# Fitting a minibinder to an XdhC family protein

The site on this gammaproteobacterial XdhC family protein posed a problem of mixed chemistry. Aromatic rings, prolines and other nonpolar groups lay among charged side chains, so a binder had to cover the greasy patches without burying charges unpaired.

Target sequence: MQGSQLDVLKGCHDCLNSGNRVTLVSVVKTWGTSPRPVGSLLAVADDGRFYGSVSGGCVEEDLIRELINNPVSSPQQFIYGETQEERHRFGLPCGGALELIAEPLSKLDEVEVLITAIEQRKTVTRSLNVDNGQVSVSPWEAEEPELIQFENHTYWKNVIGPQWRLVIVGAGETGRFLAEFAQGLGFSIVVSDPRPDYRNNWLMKDIPLAEGFPDDVIDSLNIDKRTAIVTVAHDPKVDDMALLTALKSEAFYIGALGSKLNNKNRRARLMEHFDFTQEQVNHLHGPVGIDIGSKTPSEIAISILAEIIATKNGKT

Starting 65-residue minibinder: MKKKKKYLFEVKFTLQDPDGVRKVKTIRLKFSDTPISTNEVVDKIIFNAPSVFKGPKLLSAKRLN

Here is the predicted structure of the unmutated complex.
Amino acid sequence: MQGSQLDVLKGCHDCLNSGNRVTLVSVVKTWGTSPRPVGSLLAVADDGRFYGSVSGGCVEEDLIRELINNPVSSPQQFIYGETQEERHRFGLPCGGALELIAEPLSKLDEVEVLITAIEQRKTVTRSLNVDNGQVSVSPWEAEEPELIQFENHTYWKNVIGPQWRLVIVGAGETGRFLAEFAQGLGFSIVVSDPRPDYRNNWLMKDIPLAEGFPDDVIDSLNIDKRTAIVTVAHDPKVDDMALLTALKSEAFYIGALGSKLNNKNRRARLMEHFDFTQEQVNHLHGPVGIDIGSKTPSEIAISILAEIIATKNGKT
Amino acid sequence: MKKKKKYLFEVKFTLQDPDGVRKVKTIRLKFSDTPISTNEVVDKIIFNAPSVFKGPKLLSAKRLN
């Protein structure tokens, strides 16, 4: 998930601050196995800097050269793979076509609005009038990016939003593998463990441990629908403390280690002793992860992330 | 169908974190009987608090139902 919308927009901001011309490219249509889904961004500066990707390497060299040599002055469509010859040339699959819209990007304040929204973890719709280049940013209206026709104009509506986030309670070996693998998946990572031994042995410099009680960490993050929360501390009191807050949040996925029986008993304890409904405890994925026969902490981390990804993508 | 009567309380208490800082927490707890004693509340807090956090002290308990 490299070349996040935030990374591309920050790259745009840097290039515009340097006085360079920037072309923003959006993926409007692609093939089903493309590594860059619809709504993906690429920014190309006139000095050769670029950020993001539209095809995972298939067309980027050709496209970047074209945009530097022949900069667009208004929104322009590019299509790769209309013919079998093009698909062979660019390594596109049979029947694969890539439809892009390239547009000049000149206004720092427009880029800053988008960056601010993402950093505040807000989702917005960016609407481009493809015919005249006018851009507006509005509250989130649609779940998916789309091209639409309205009053004789074509609009490209992209959904601009925050990174997917994973909150990990438990800084042991499973938590470390989760953080490492989820980072490679493009998640924003937060790790919480109140236990001094685990805090002192946490060595990932680019993912520092959050301070404080796990429930307070979760509260401070303003959990949203792009956040998954997993508890893997194997200390039931640490995990349960986090779950008291997590299960009342907007997280799209909440999971906990433990056997089927342990989690049945956990759900019963939550309802018996705490203010939870059956509906709230039904949101718990416990045992966490897809059953793949996992035995080691790294295999367990893969099992957990597979379930998170499946839930994120609507497959479960 | 048997309905088990539970009494819901909003409980405010403090715990000391590993850095020595006392934090105020609020939680909703269910009890089988009323009135509840301070010892019952503290015991339920200790049972549910991680061992690295120390010294629970009850501030208030307010019945909600």

Every structure and binding effect described here was predicted by computation, and none was measured. Each variant made one replacement in the binder and was compared with the parent sequence, meaning the best design up to that point.

1. Replacing Leu15 with Pro, in the first strand, was predicted to weaken binding. Leucine had rested against the target's Phe213, whereas the variant could not be placed reliably. Proline lacks a backbone NH and fits poorly in strands, so it may have disturbed the fold as well as that contact.

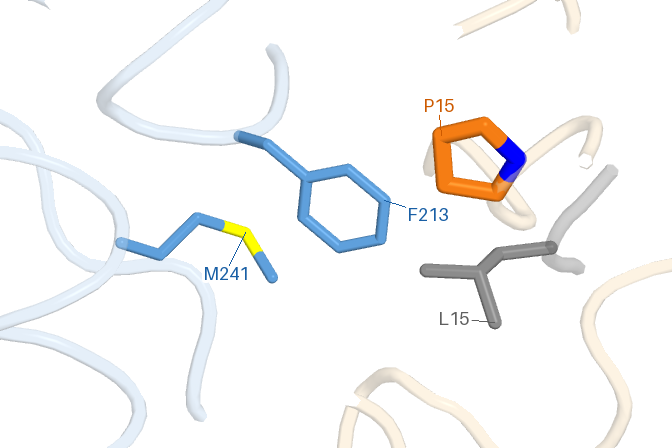
Leu15 to Pro beside target Phe213 and Met241, with the old side chain in gray, the new one in orange and target residues in blue. Only one of the repeated predictions is pictured each time, with dashes for its possible hydrogen bonds; some don't hold up in repeat predictions, and the text doesn't count them.

2. With Lys25 to Ser, in the second strand, the modelled interface deteriorated. Lysine had lain against target Phe213 and formed salt bridges with Asp215 and Asp216. No dependable binding geometry emerged with serine, which presumably lacked both the reach and the charge for that job.

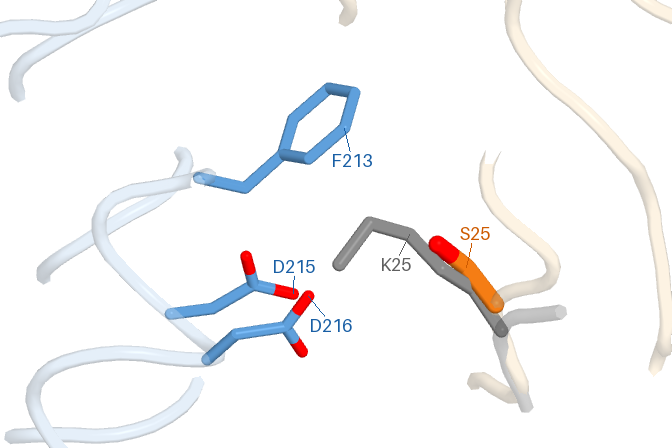
Lys25 to Ser, with target Phe213, Asp215 and Asp216.

3. Ala49 to Thr, in a loop, was expected to enhance affinity and entered the parent sequence. Both residues only grazed the target's Lys237, so the contacts did not explain the gain.

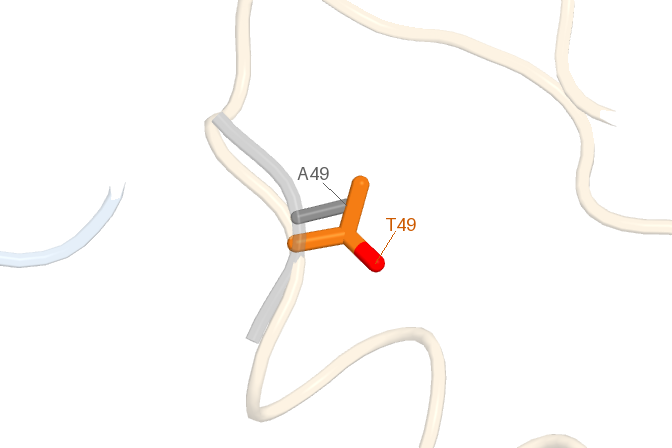
Ala49 to Thr, with no target residue near enough to draw.

4. Next door, Pro50 to Met had a negative predicted effect. Proline had nestled against target Lys237, Val238 and Met241, but methionine found no lasting partner. Contacts shifted elsewhere too: binder Pro18 and Asp19 reached target Gly212 and binder Ser51 hydrogen-bonded to Lys237, while some packing against target Pro194, Pro196 and Phe274 was lost. The compact ring probably helped seat the loop.

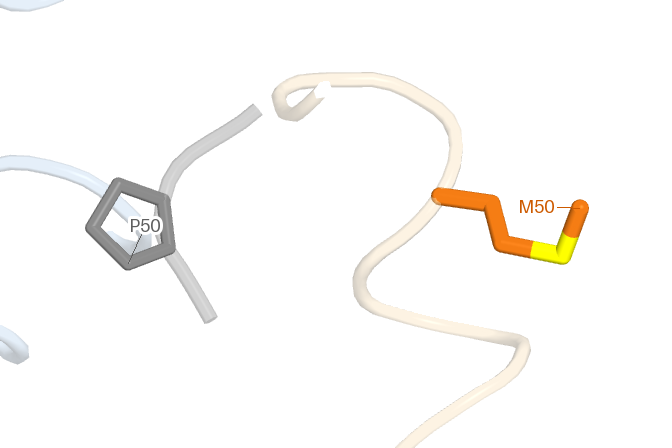
Pro50 to Met, with the old binder laid onto the new pose and no target residue close enough to show.

5. Lys23 to Tyr, in the second strand, made the modelled interaction weaker. Lysine had leaned on the target's Phe213. Although pairing aromatic rings can be favorable, this variant had no trustworthy placement, leaving the cause uncertain.

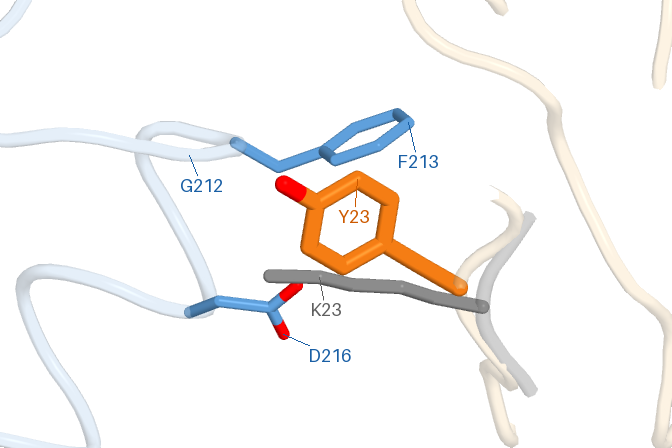
Lys23 to Tyr, with target Gly212, Phe213 and Asp216.

6. Pro50 to Lys was expected to reduce affinity. The loop position again lost its hold on target Lys237, Val238 and Met241, and binder Pro18 moved from target Pro196 toward Pro194, Gly212 and Phe213. Since neutral methionine had also fared poorly, losing proline's shape seemed a likelier cause than charge repulsion alone.

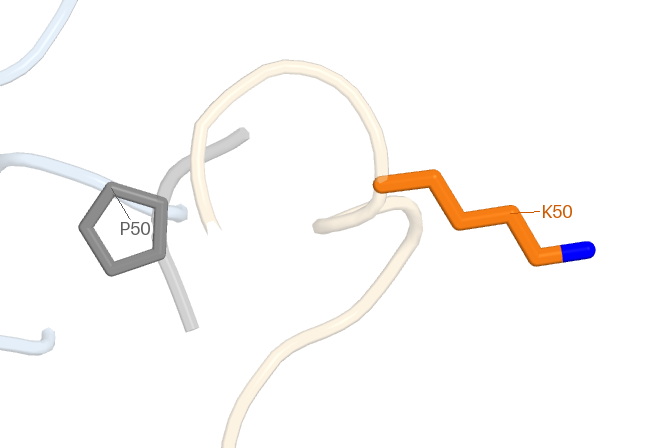
Pro50 to Lys, with the old binder overlaid on the new pose and no target residue within drawing range.

7. Lys25 to His was predicted to weaken binding greatly. The parent's salt bridges to target Asp215 and Asp216 gave way to a complex with no reliable arrangement. Histidine is shorter than lysine and mostly neutral, so this result, like the serine one, suggested a need for a long, positively charged side chain.

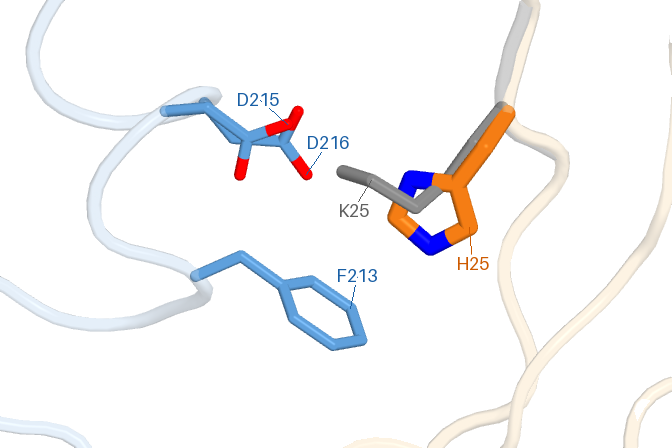
Lys25 to His, with the variant laid onto the earlier design's pose beside target Phe213, Asp215 and Asp216.

8. For Lys30 to Tyr, in the second strand, the predicted effect was negative. Tyrosine kept the backbone hydrogen bond with target His273 and added a hydrogen bond to Asp275, but gave up lysine's bond to the Met271 backbone and its contact with Phe274. The salt bridge from binder Lys6 to target Glu272 also disappeared. The losses apparently outweighed the gains.

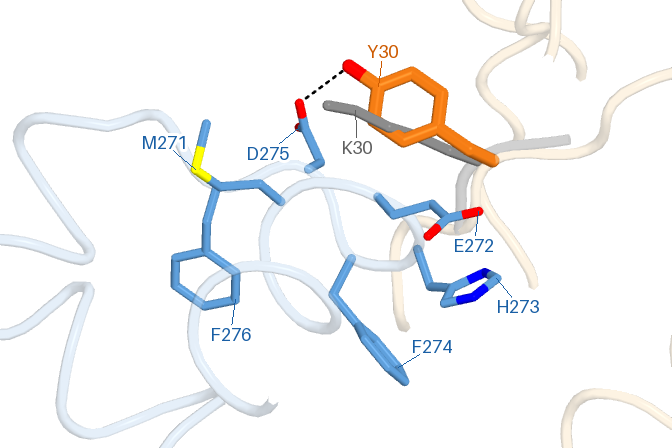
Lys30 to Tyr, with the target stretch from Met271 to Phe276.

9. With Thr49 to Gly, the modelled interface deteriorated sharply. Threonine had only brushed target Lys237, yet the glycine variant could not be positioned with confidence. Threonine had outperformed alanine, and glycine is the most flexible of the three, so this position may have mattered by restraining the loop.

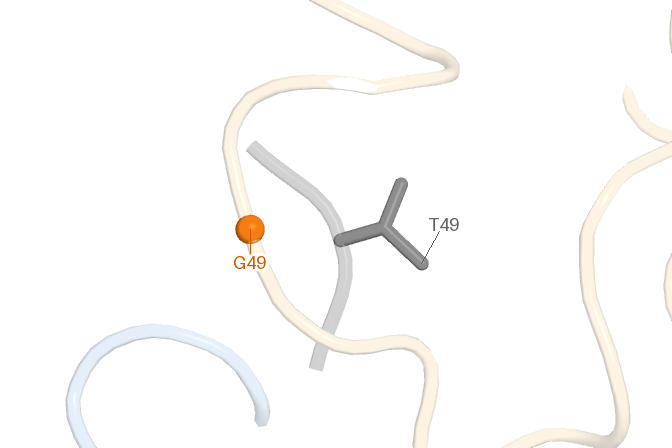
Thr49 to Gly, with the variant laid onto the earlier design's pose and no target residue near enough to draw.

10. Ile27 to Val, in the second strand, left predicted binding essentially unchanged. Valine settled against the target's Phe274, which isoleucine had only skimmed, but the closer contact brought no clear benefit. The parent sequence kept isoleucine.

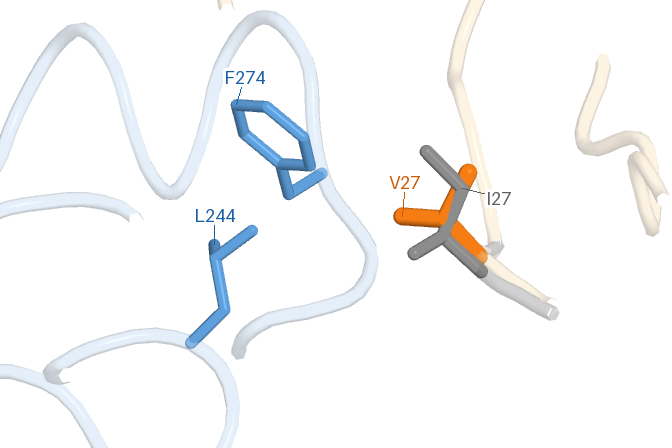
Ile27 to Val, with target Leu244 and Phe274.

11. Leu29 to Tyr, on the same strand, was predicted to strengthen binding and was carried forward. Tyrosine lay against target Phe274, as leucine had. Meanwhile, binder Ile27 gained contact with target Leu244 and Phe274, and binder Lys44 lost its packing against His273 but kept its hydrogen bond. The larger ring may have helped the strand fit this nonpolar patch.

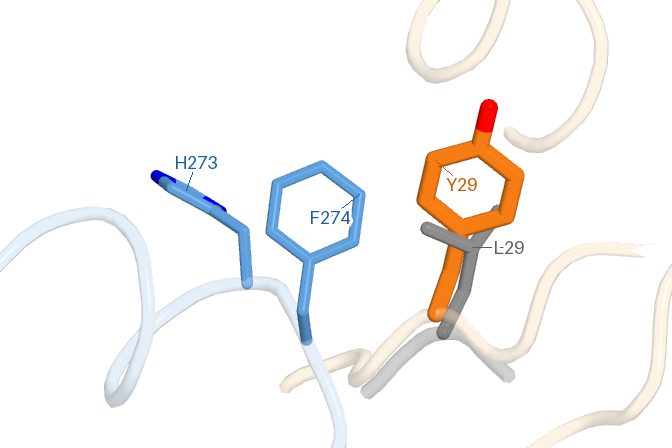
Leu29 to Tyr, with target His273 and Phe274.

12. The predicted effect of Ser32 to Asp was roughly neutral. Neither residue at this loop position touched the target consistently, so the added charge probably had little to act on. Serine stayed.

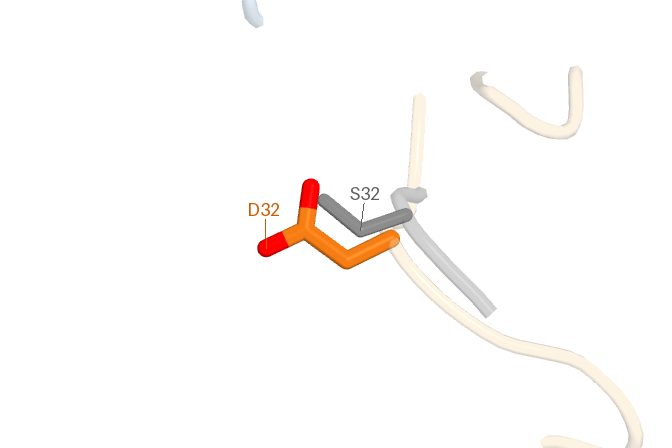
Ser32 to Asp, with no target residue close enough to show.

13. Lys44 to Ala, in the helix, was expected to reduce affinity. It removed a hydrogen bond to the target's His273. Although binder Tyr29 now touched that histidine, binder Ile27 lost target Leu244 and Phe274, and binder Lys30 also lost Phe274. Lys44 thus appeared to support packing beyond its own contact.

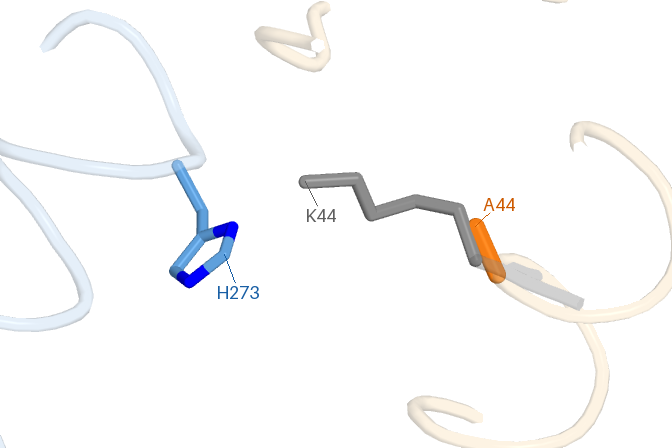
Lys44 to Ala, with target His273.

14. Asn48 to Phe, also in the helix, made the modelled interaction stronger and was kept. Asparagine had met only target Phe274, whereas phenylalanine spread across Arg269, His273 and Phe274. A broad nonpolar ring plausibly suited these neighbors, since aromatic rings and arginine both offer flat surfaces for packing.

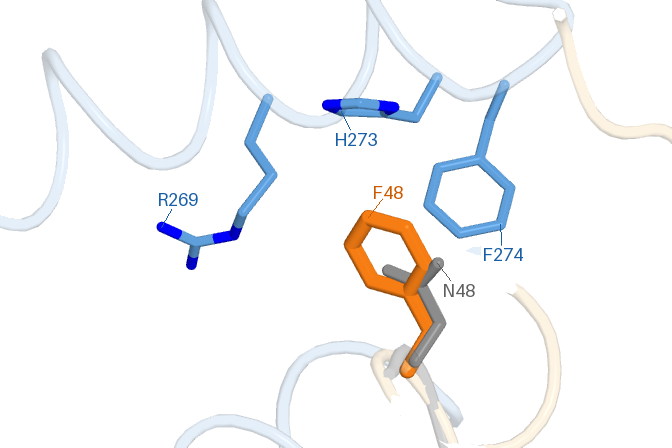
Asn48 to Phe, with target Arg269, His273 and Phe274.

The best design combined Ala49 to Thr, Leu29 to Tyr and Asn48 to Phe. Its predicted binding was far better than that of the starting design, and its interface was modelled with confidence.

Final sequence: MKKKKKYLFEVKFTLQDPDGVRKVKTIRYKFSDTPISTNEVVDKIIFFTPSVFKGPKLLSAKRLN

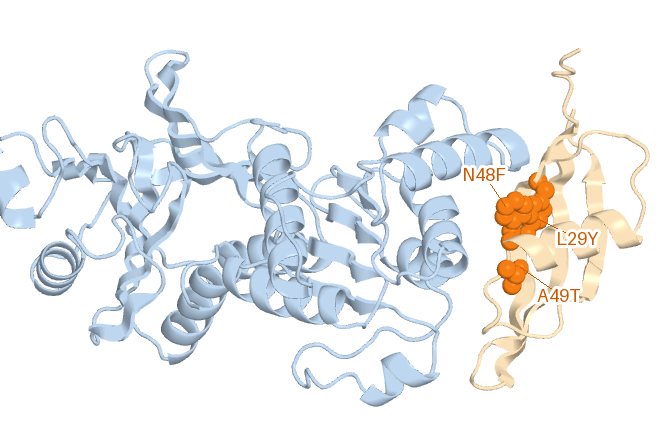
The whole final complex, with the target in pale blue, the binder in pale orange and side chains that differ from the start as orange spheres.

Overall, the predictions favored a binder that covered the target's Phe213 and Phe274 while satisfying their polar neighbors. Around Phe213 lay binder Leu15, Asp17, Lys23, Lys25 and Phe53, with the long, positive Lys25 also pairing with target Asp215 and Asp216. Around Phe274, aromatic side chains were preferred at binder positions 29 and 48, while either isoleucine or valine served at 27 when compared. Lysines at binder positions 30 and 44 supplied hydrogen bonds there, and binder Arg28, which was never varied, formed a salt bridge with target Asp275.

In the loop facing target Lys237, Val238 and Met241, the models favored threonine at binder position 49 and compact, rigid proline at 50. They argued against glycine at 49, long flexible side chains at 50, proline in the strand at 15, tyrosine at 23 or 30, and shorter, largely uncharged residues at 25 or 44.